# Substitutions in a minibinder against an Arthrobacter acylphosphatase

The target was an acylphosphatase from an unclassified Arthrobacter.

Target sequence: MAGHDGSASDSVRLDARVFGVVQGVGFRFWTMGKAEELGLTGEVKNLDDGSVAVVAEGPEPQVRDLLDWLNSGRTPGRVERVDNELSAAEGRFRGFNAR

Starting binder sequence: SEEEEERKLEIFEKIIEIINKVAEEKAKRYIKSKDRDEDAFRKLAKEAAKEAKKAAEKLIKKEGASDLRKLLYLFVSKEFMEEFEKEVERLRRR

Co-folded model of the target and the binder:
């Protein structure tokens, strides 16, 4: 009947910074498509130093699948390094957007 | 499948290369022109975007890659102008 689950307390948040040849190559839009396929919320944004910021929230297995894909060599351009941190999800996103 | 995803990525990257080459060619034309005012910039930018979209659609049709059209549209509408502007600024520097 009534339970205690109604929160996203088991969801995680990935904050990643992606370095390499990752701007001007469609990386953000491909990342958005991958995140949507995995059912994740968040955003991807070009930064002024040429890197890309990725924030993704959702179940930990799917969040880790996205991180694995960022490191996989199967992205547009060429990812040279991904700096990342996992934390508890904040639940502030309604979908996945490219900025 | 993984093989299908890899093929789509290869096609997408070819499309991006074509689009970025159009941006570079138009930026070179803008820099060489006598009339480098705002109207000339906007005219070449519109021409470049139209050429880039046309070239991308041709490759999408040739490869049967209609599912890439959404990503192409997003790239052209949101990132192409930034790349064109960056290339113009790069060519201005000595």

All structures and binding effects described here were computed, not measured.

## F12L

The predicted binding outlook for F12L was strongly negative. In the starting design, F12 on the binder's first helix lay against target G26, W30 and P76, whereas the variant could not be placed reliably. The smaller leucine probably failed to cover this surface. The starting design remained the incumbent, the best design so far and the basis for the next variant.

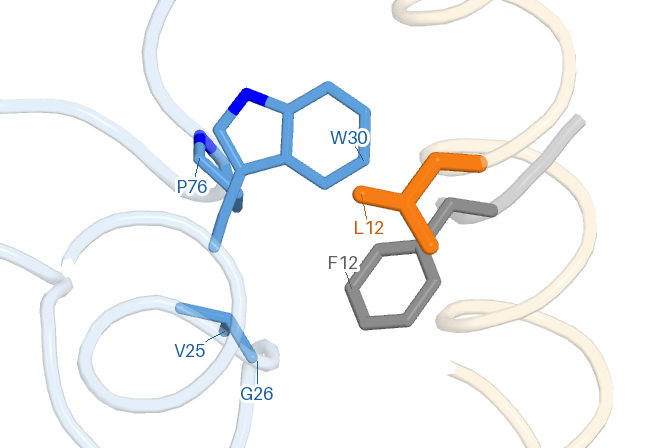
F12L beside target V25, G26, W30 and P76, with the old side chain gray, the new one orange and target residues blue. Here and below, any dashes link polar atoms that lie close in one sampled model; the text goes by what most predictions agree on, which may be fewer bonds.

## E5S

The predicted affinity conferred by E5S trailed that of the incumbent. E5, on the binder's first helix, had formed a salt bridge with target K34. The short, uncharged serine made no lasting contact, suggesting that the charge pair contributed.

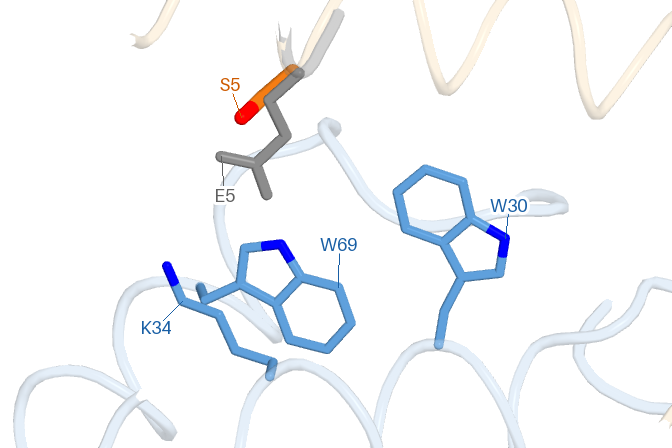
E5S with target W30, K34 and W69.

## L74F

Introducing L74F into the binder's third helix decreased its modelled affinity. Phenylalanine kept leucine's contact with target F29 and reached M32, while binder E79 gained a hydrogen bond to the backbone of target V25. These added contacts did not explain the decline.

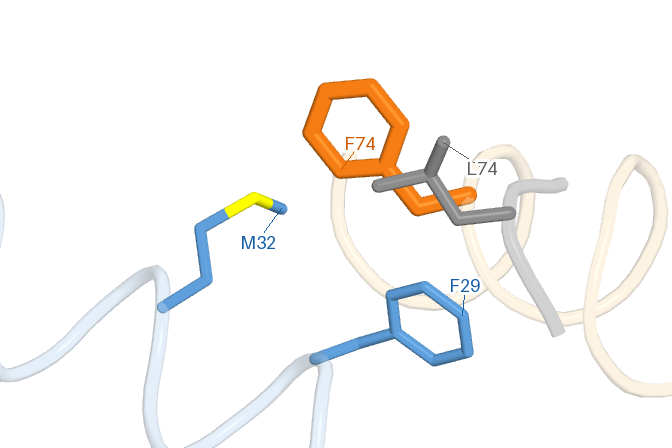
L74F with target F29 and M32.

## F12S

For F12S, the computed outlook was strongly unfavorable. Serine touched and hydrogen-bonded to target W30 but gave up G26 and P76. Binder K8 gained contact with target W30 as binder L68 lost it, and binder E13 lost its hydrogen bond to target G77. A small polar group apparently could not replace the ring's broad packing.

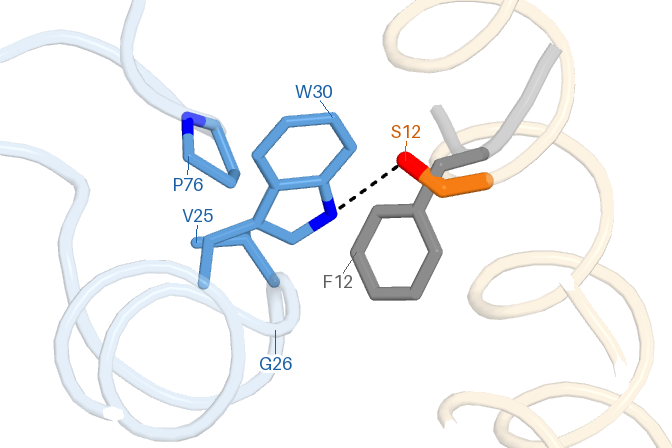
F12S with target V25, G26, W30 and P76.

## L9Y

With L9Y, expected affinity fell far below the incumbent's. L9, on the binder's first helix, had nestled among target W30, R74, T75 and P76. The variant had no dependable binding geometry, perhaps because tyrosine was too bulky for that space.

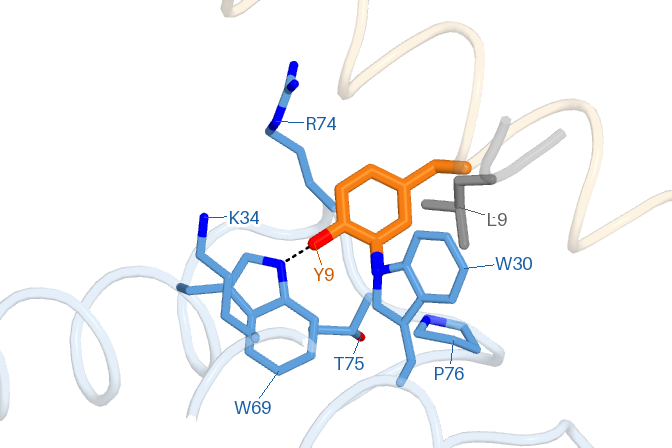
L9Y with target W30, K34, W69, R74, T75 and P76.

## L9E

Introducing L9E sharply decreased predicted affinity. Leucine's packing again gave way to an uncertain placement, and burying a charge there would plausibly be costly. Together, the two variants suggested a need for a medium-sized, nonpolar side chain, and L9 was retained.

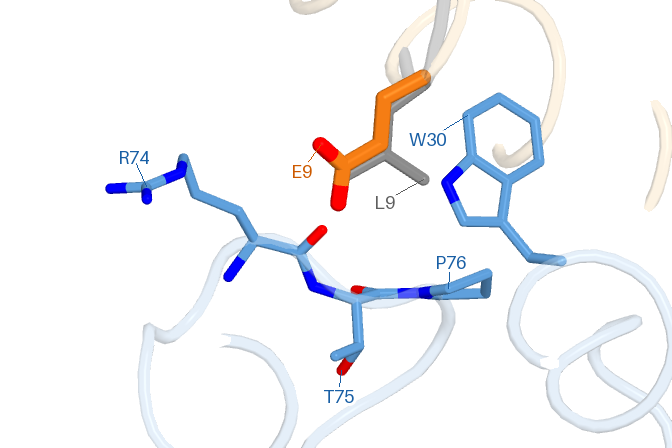
L9E laid onto the earlier design's pose, with target W30, R74, T75 and P76.

## E13S

The modelled outlook for E13S was roughly neutral. The first-helix glutamate had hydrogen-bonded to the backbone of target G77, whereas serine found no regular partner. That bond therefore seemed dispensable, though the incumbent kept E13.

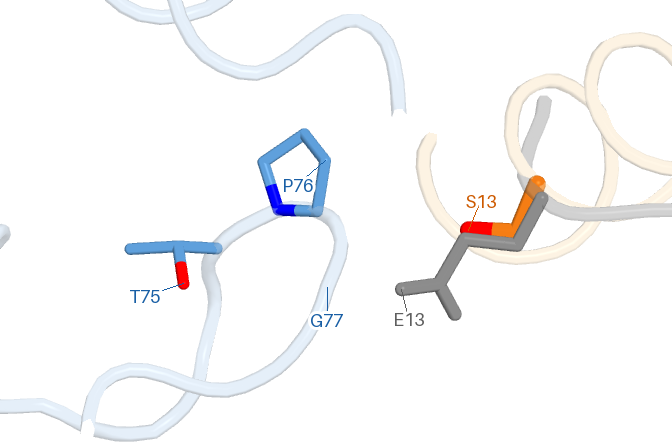
E13S with target T75, P76 and G77.

## I16W

The computed affinity conferred by I16W trailed the incumbent's by a wide margin. I16, on the binder's first helix, had rested on target V25. Tryptophan kept that contact and added packing and a backbone hydrogen bond at target G24, but binder E13 and N20 lost their bonds to target G77 and G24, respectively. The large ring may have shifted the helix from its seat.

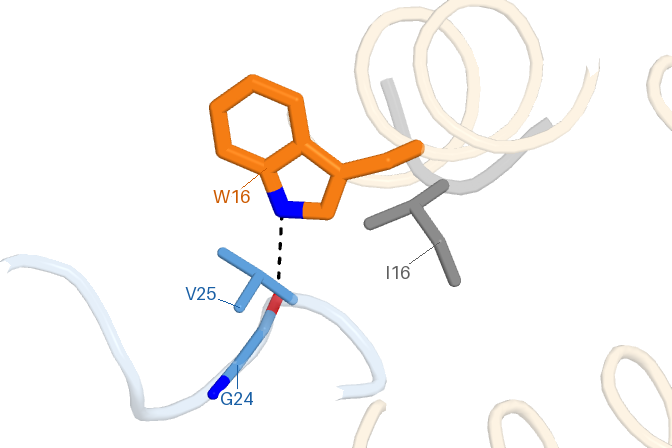
I16W with target G24 and V25.

## E5A

Introducing E5A lowered the binder's predicted affinity. Alanine removed the salt bridge to target K34 and made no persistent contact of its own. Because alanine favors helices, the lost charge was a likelier cause than a weakened helix.

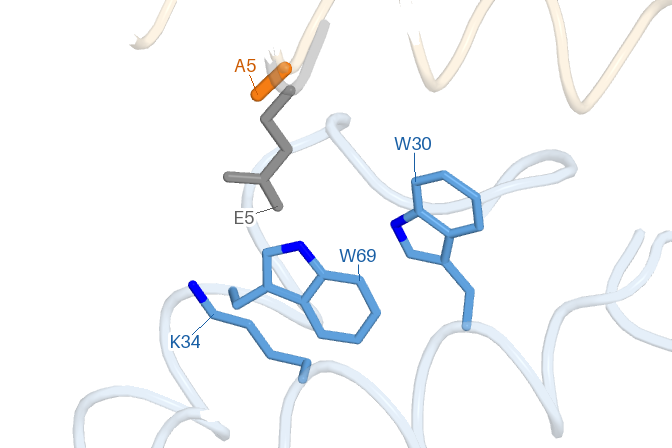
E5A with target W30, K34 and W69.

## E5I

The expected outlook for E5I was negative. Isoleucine offered nothing in place of the bridge to target K34, and binder L68 lost contact with target W30. Polar, small and branched replacements had all fared worse, consistent with a role for the negative charge, and E5 stayed.

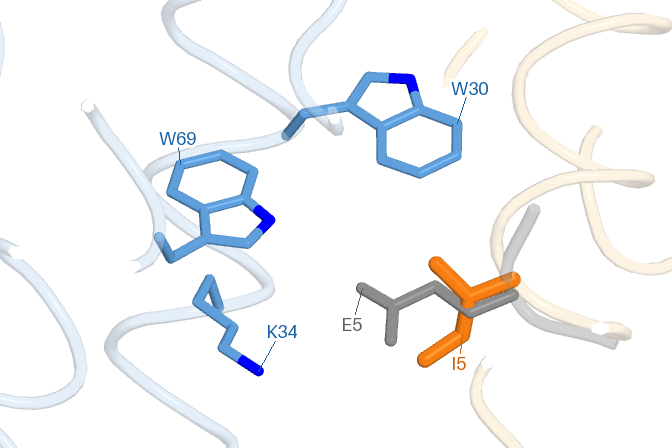
E5I with target W30, K34 and W69.

## F12W

The predicted affinity conferred by F12W far exceeded that of the incumbent. Tryptophan preserved the packing against target G26, W30 and P76 and added a hydrogen bond to the backbone of target V25, although binder N20 lost its bond to target G24. The indole probably suited this site by combining a broad aromatic face with an NH donor, which phenylalanine lacks. This variant became the incumbent.

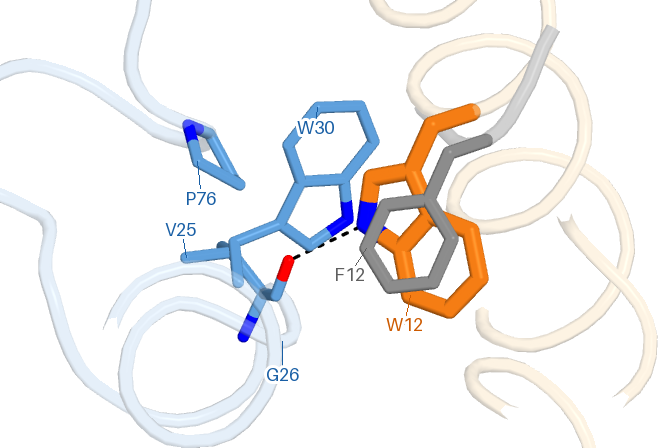
F12W with target V25, G26, W30 and P76.

## E6D

Introducing E6D left modelled affinity essentially unchanged. The first-helix glutamate had made no sustained target contact, while aspartate formed a salt bridge with target R74. An exposed charge pair may barely repay the cost of displacing water, and the substitution was not kept.

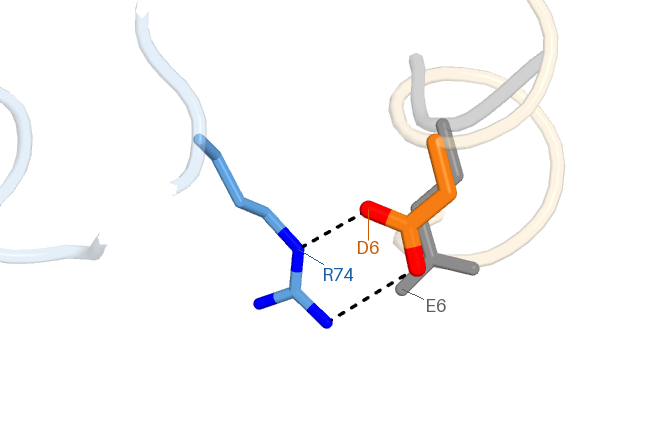
E6D with target R74.

## W12K

The computed outlook for W12K was strongly negative. Tryptophan had engaged target V25, G26, W30 and P76, but with lysine no reliable arrangement emerged. Lysine can also donate hydrogen bonds, so this result, like those for leucine and serine, pointed to a need for the aromatic surface.

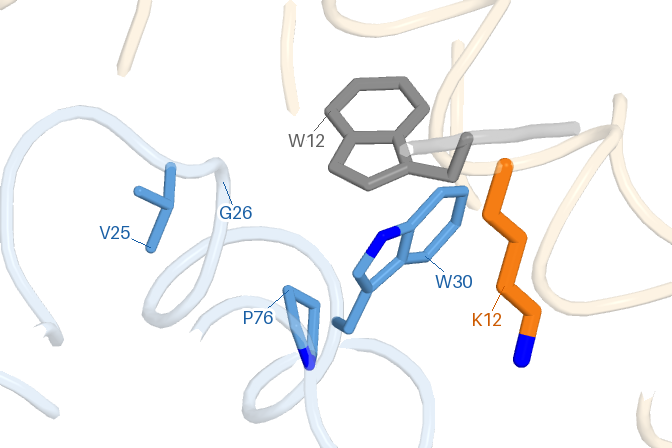
W12K with target V25, G26, W30 and P76.

## I16R

With I16R, predicted affinity lagged far behind the incumbent's. Isoleucine had provided nonpolar contact with target V25, whereas the arginine variant's position on the target was uncertain. As with tryptophan, the side chain may have been too large, here with the added burden of a charge.

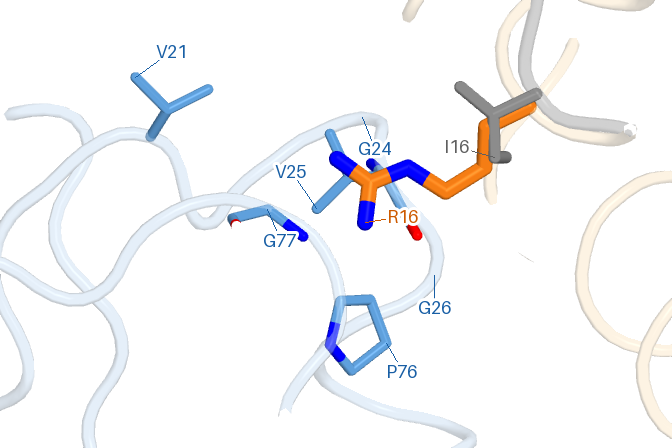
I16R laid onto the earlier design's pose, with target V21, G24, V25, G26, P76 and G77.

## E79F

Introducing E79F into the binder's third helix greatly decreased expected affinity. Glutamate had lain against target G24 and F29, hydrogen-bonded to the G24 backbone and paired with R28. Phenylalanine contacted target R28, F29 and A98 without either polar interaction. Binder L68 also parted from target W30, and binder F75 from target G24 and V25, suggesting that the glutamate helped to position the helix.

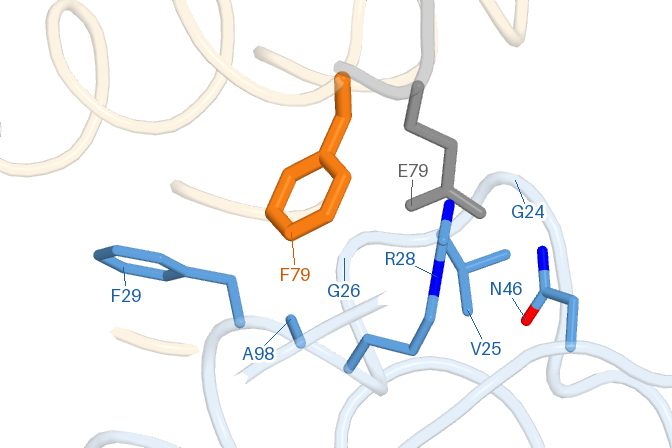
E79F with target G24, R28, F29, A98 and neighboring residues.

## L71Y

The predicted outlook for L71Y was positive. On the binder's third helix, tyrosine maintained leucine's contacts with target F29 and W30 and extended to G33. Glycine leaves a helix surface open, and the longer, flat side chain plausibly covered it. The variant, which also carried F12W, became the incumbent.

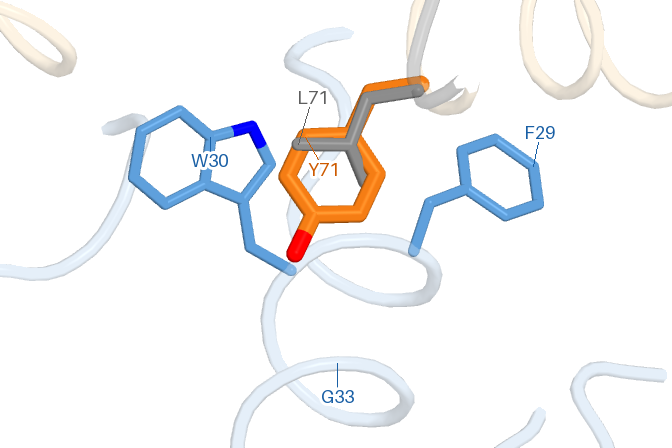
L71Y with target F29, W30 and G33.

## E6D in the presence of L71Y

The modelled affinity conferred by E6D roughly equalled that of the new incumbent. Binder E6 now grazed target R74, and aspartate again formed a salt bridge with it. The bridge brought no evident benefit in either background, and E6 remained.

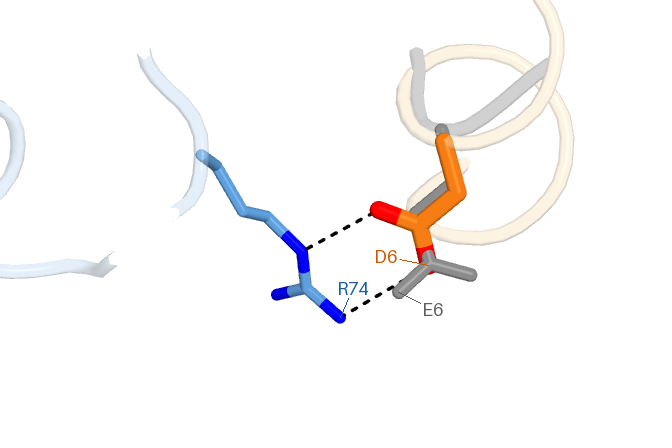
E6D with target R74.

## S33A

Introducing S33A left predicted affinity about the same. Neither serine nor alanine at this binder loop position engaged the target consistently, which probably explained the indifference. The substitution was not adopted.

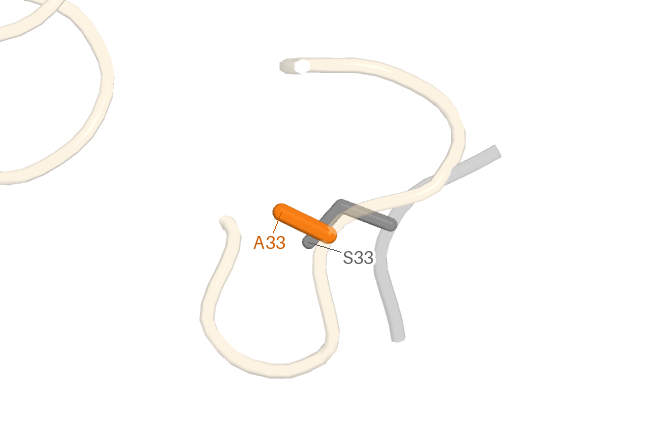
S33A, with no target residue near enough to be drawn.

## The design carrying F12W and L71Y

The best design overall combined F12W and L71Y. It was predicted to bind far better than the starting design, and its interface was modelled with confidence.

Final binder sequence: SEEEEERKLEIWEKIIEIINKVAEEKAKRYIKSKDRDEDAFRKLAKEAAKEAKKAAEKLIKKEGASDLRKYLYLFVSKEFMEEFEKEVERLRRR

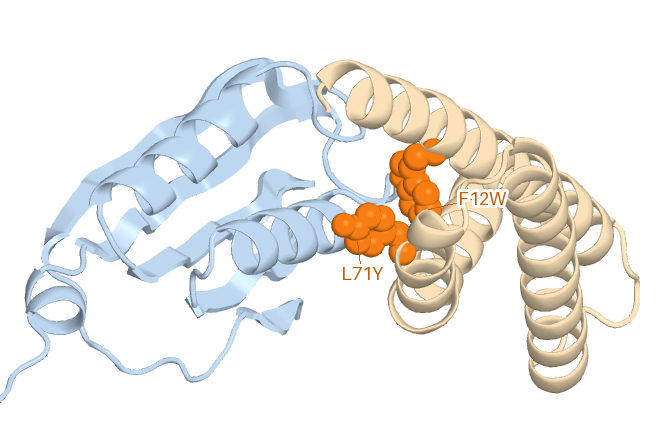
The whole final complex, with the target pale blue, the binder pale orange and the side chains changed by F12W and L71Y as orange spheres.

The predictions favored a binder whose first and third helices covered target G24 to G26, F29, W30 and P76. On the first helix, they preferred leucine at position 9, isoleucine at 16, and tryptophan at 12, where an aromatic ring could also hydrogen-bond to the target backbone. On the third, they preferred tyrosine at 71, leucine over phenylalanine at 74, and glutamate at 79, which in the final model engaged target G24, R28, F29 and N46. Binder E2, L68, F75, K78 and E83 completed the interface but were never varied. Glutamate was also favored at binder position 5, although its bridge to target K34 was not among the final contacts.

The changes to avoid, by these predictions, were nonaromatic residues at binder position 12, bulky or charged ones at 9 and 16, and removal of the acids at 5 and 79. Additional contacts alone were a poor guide, since the gains came where a larger aromatic side chain preserved that position's existing packing and extended its reach.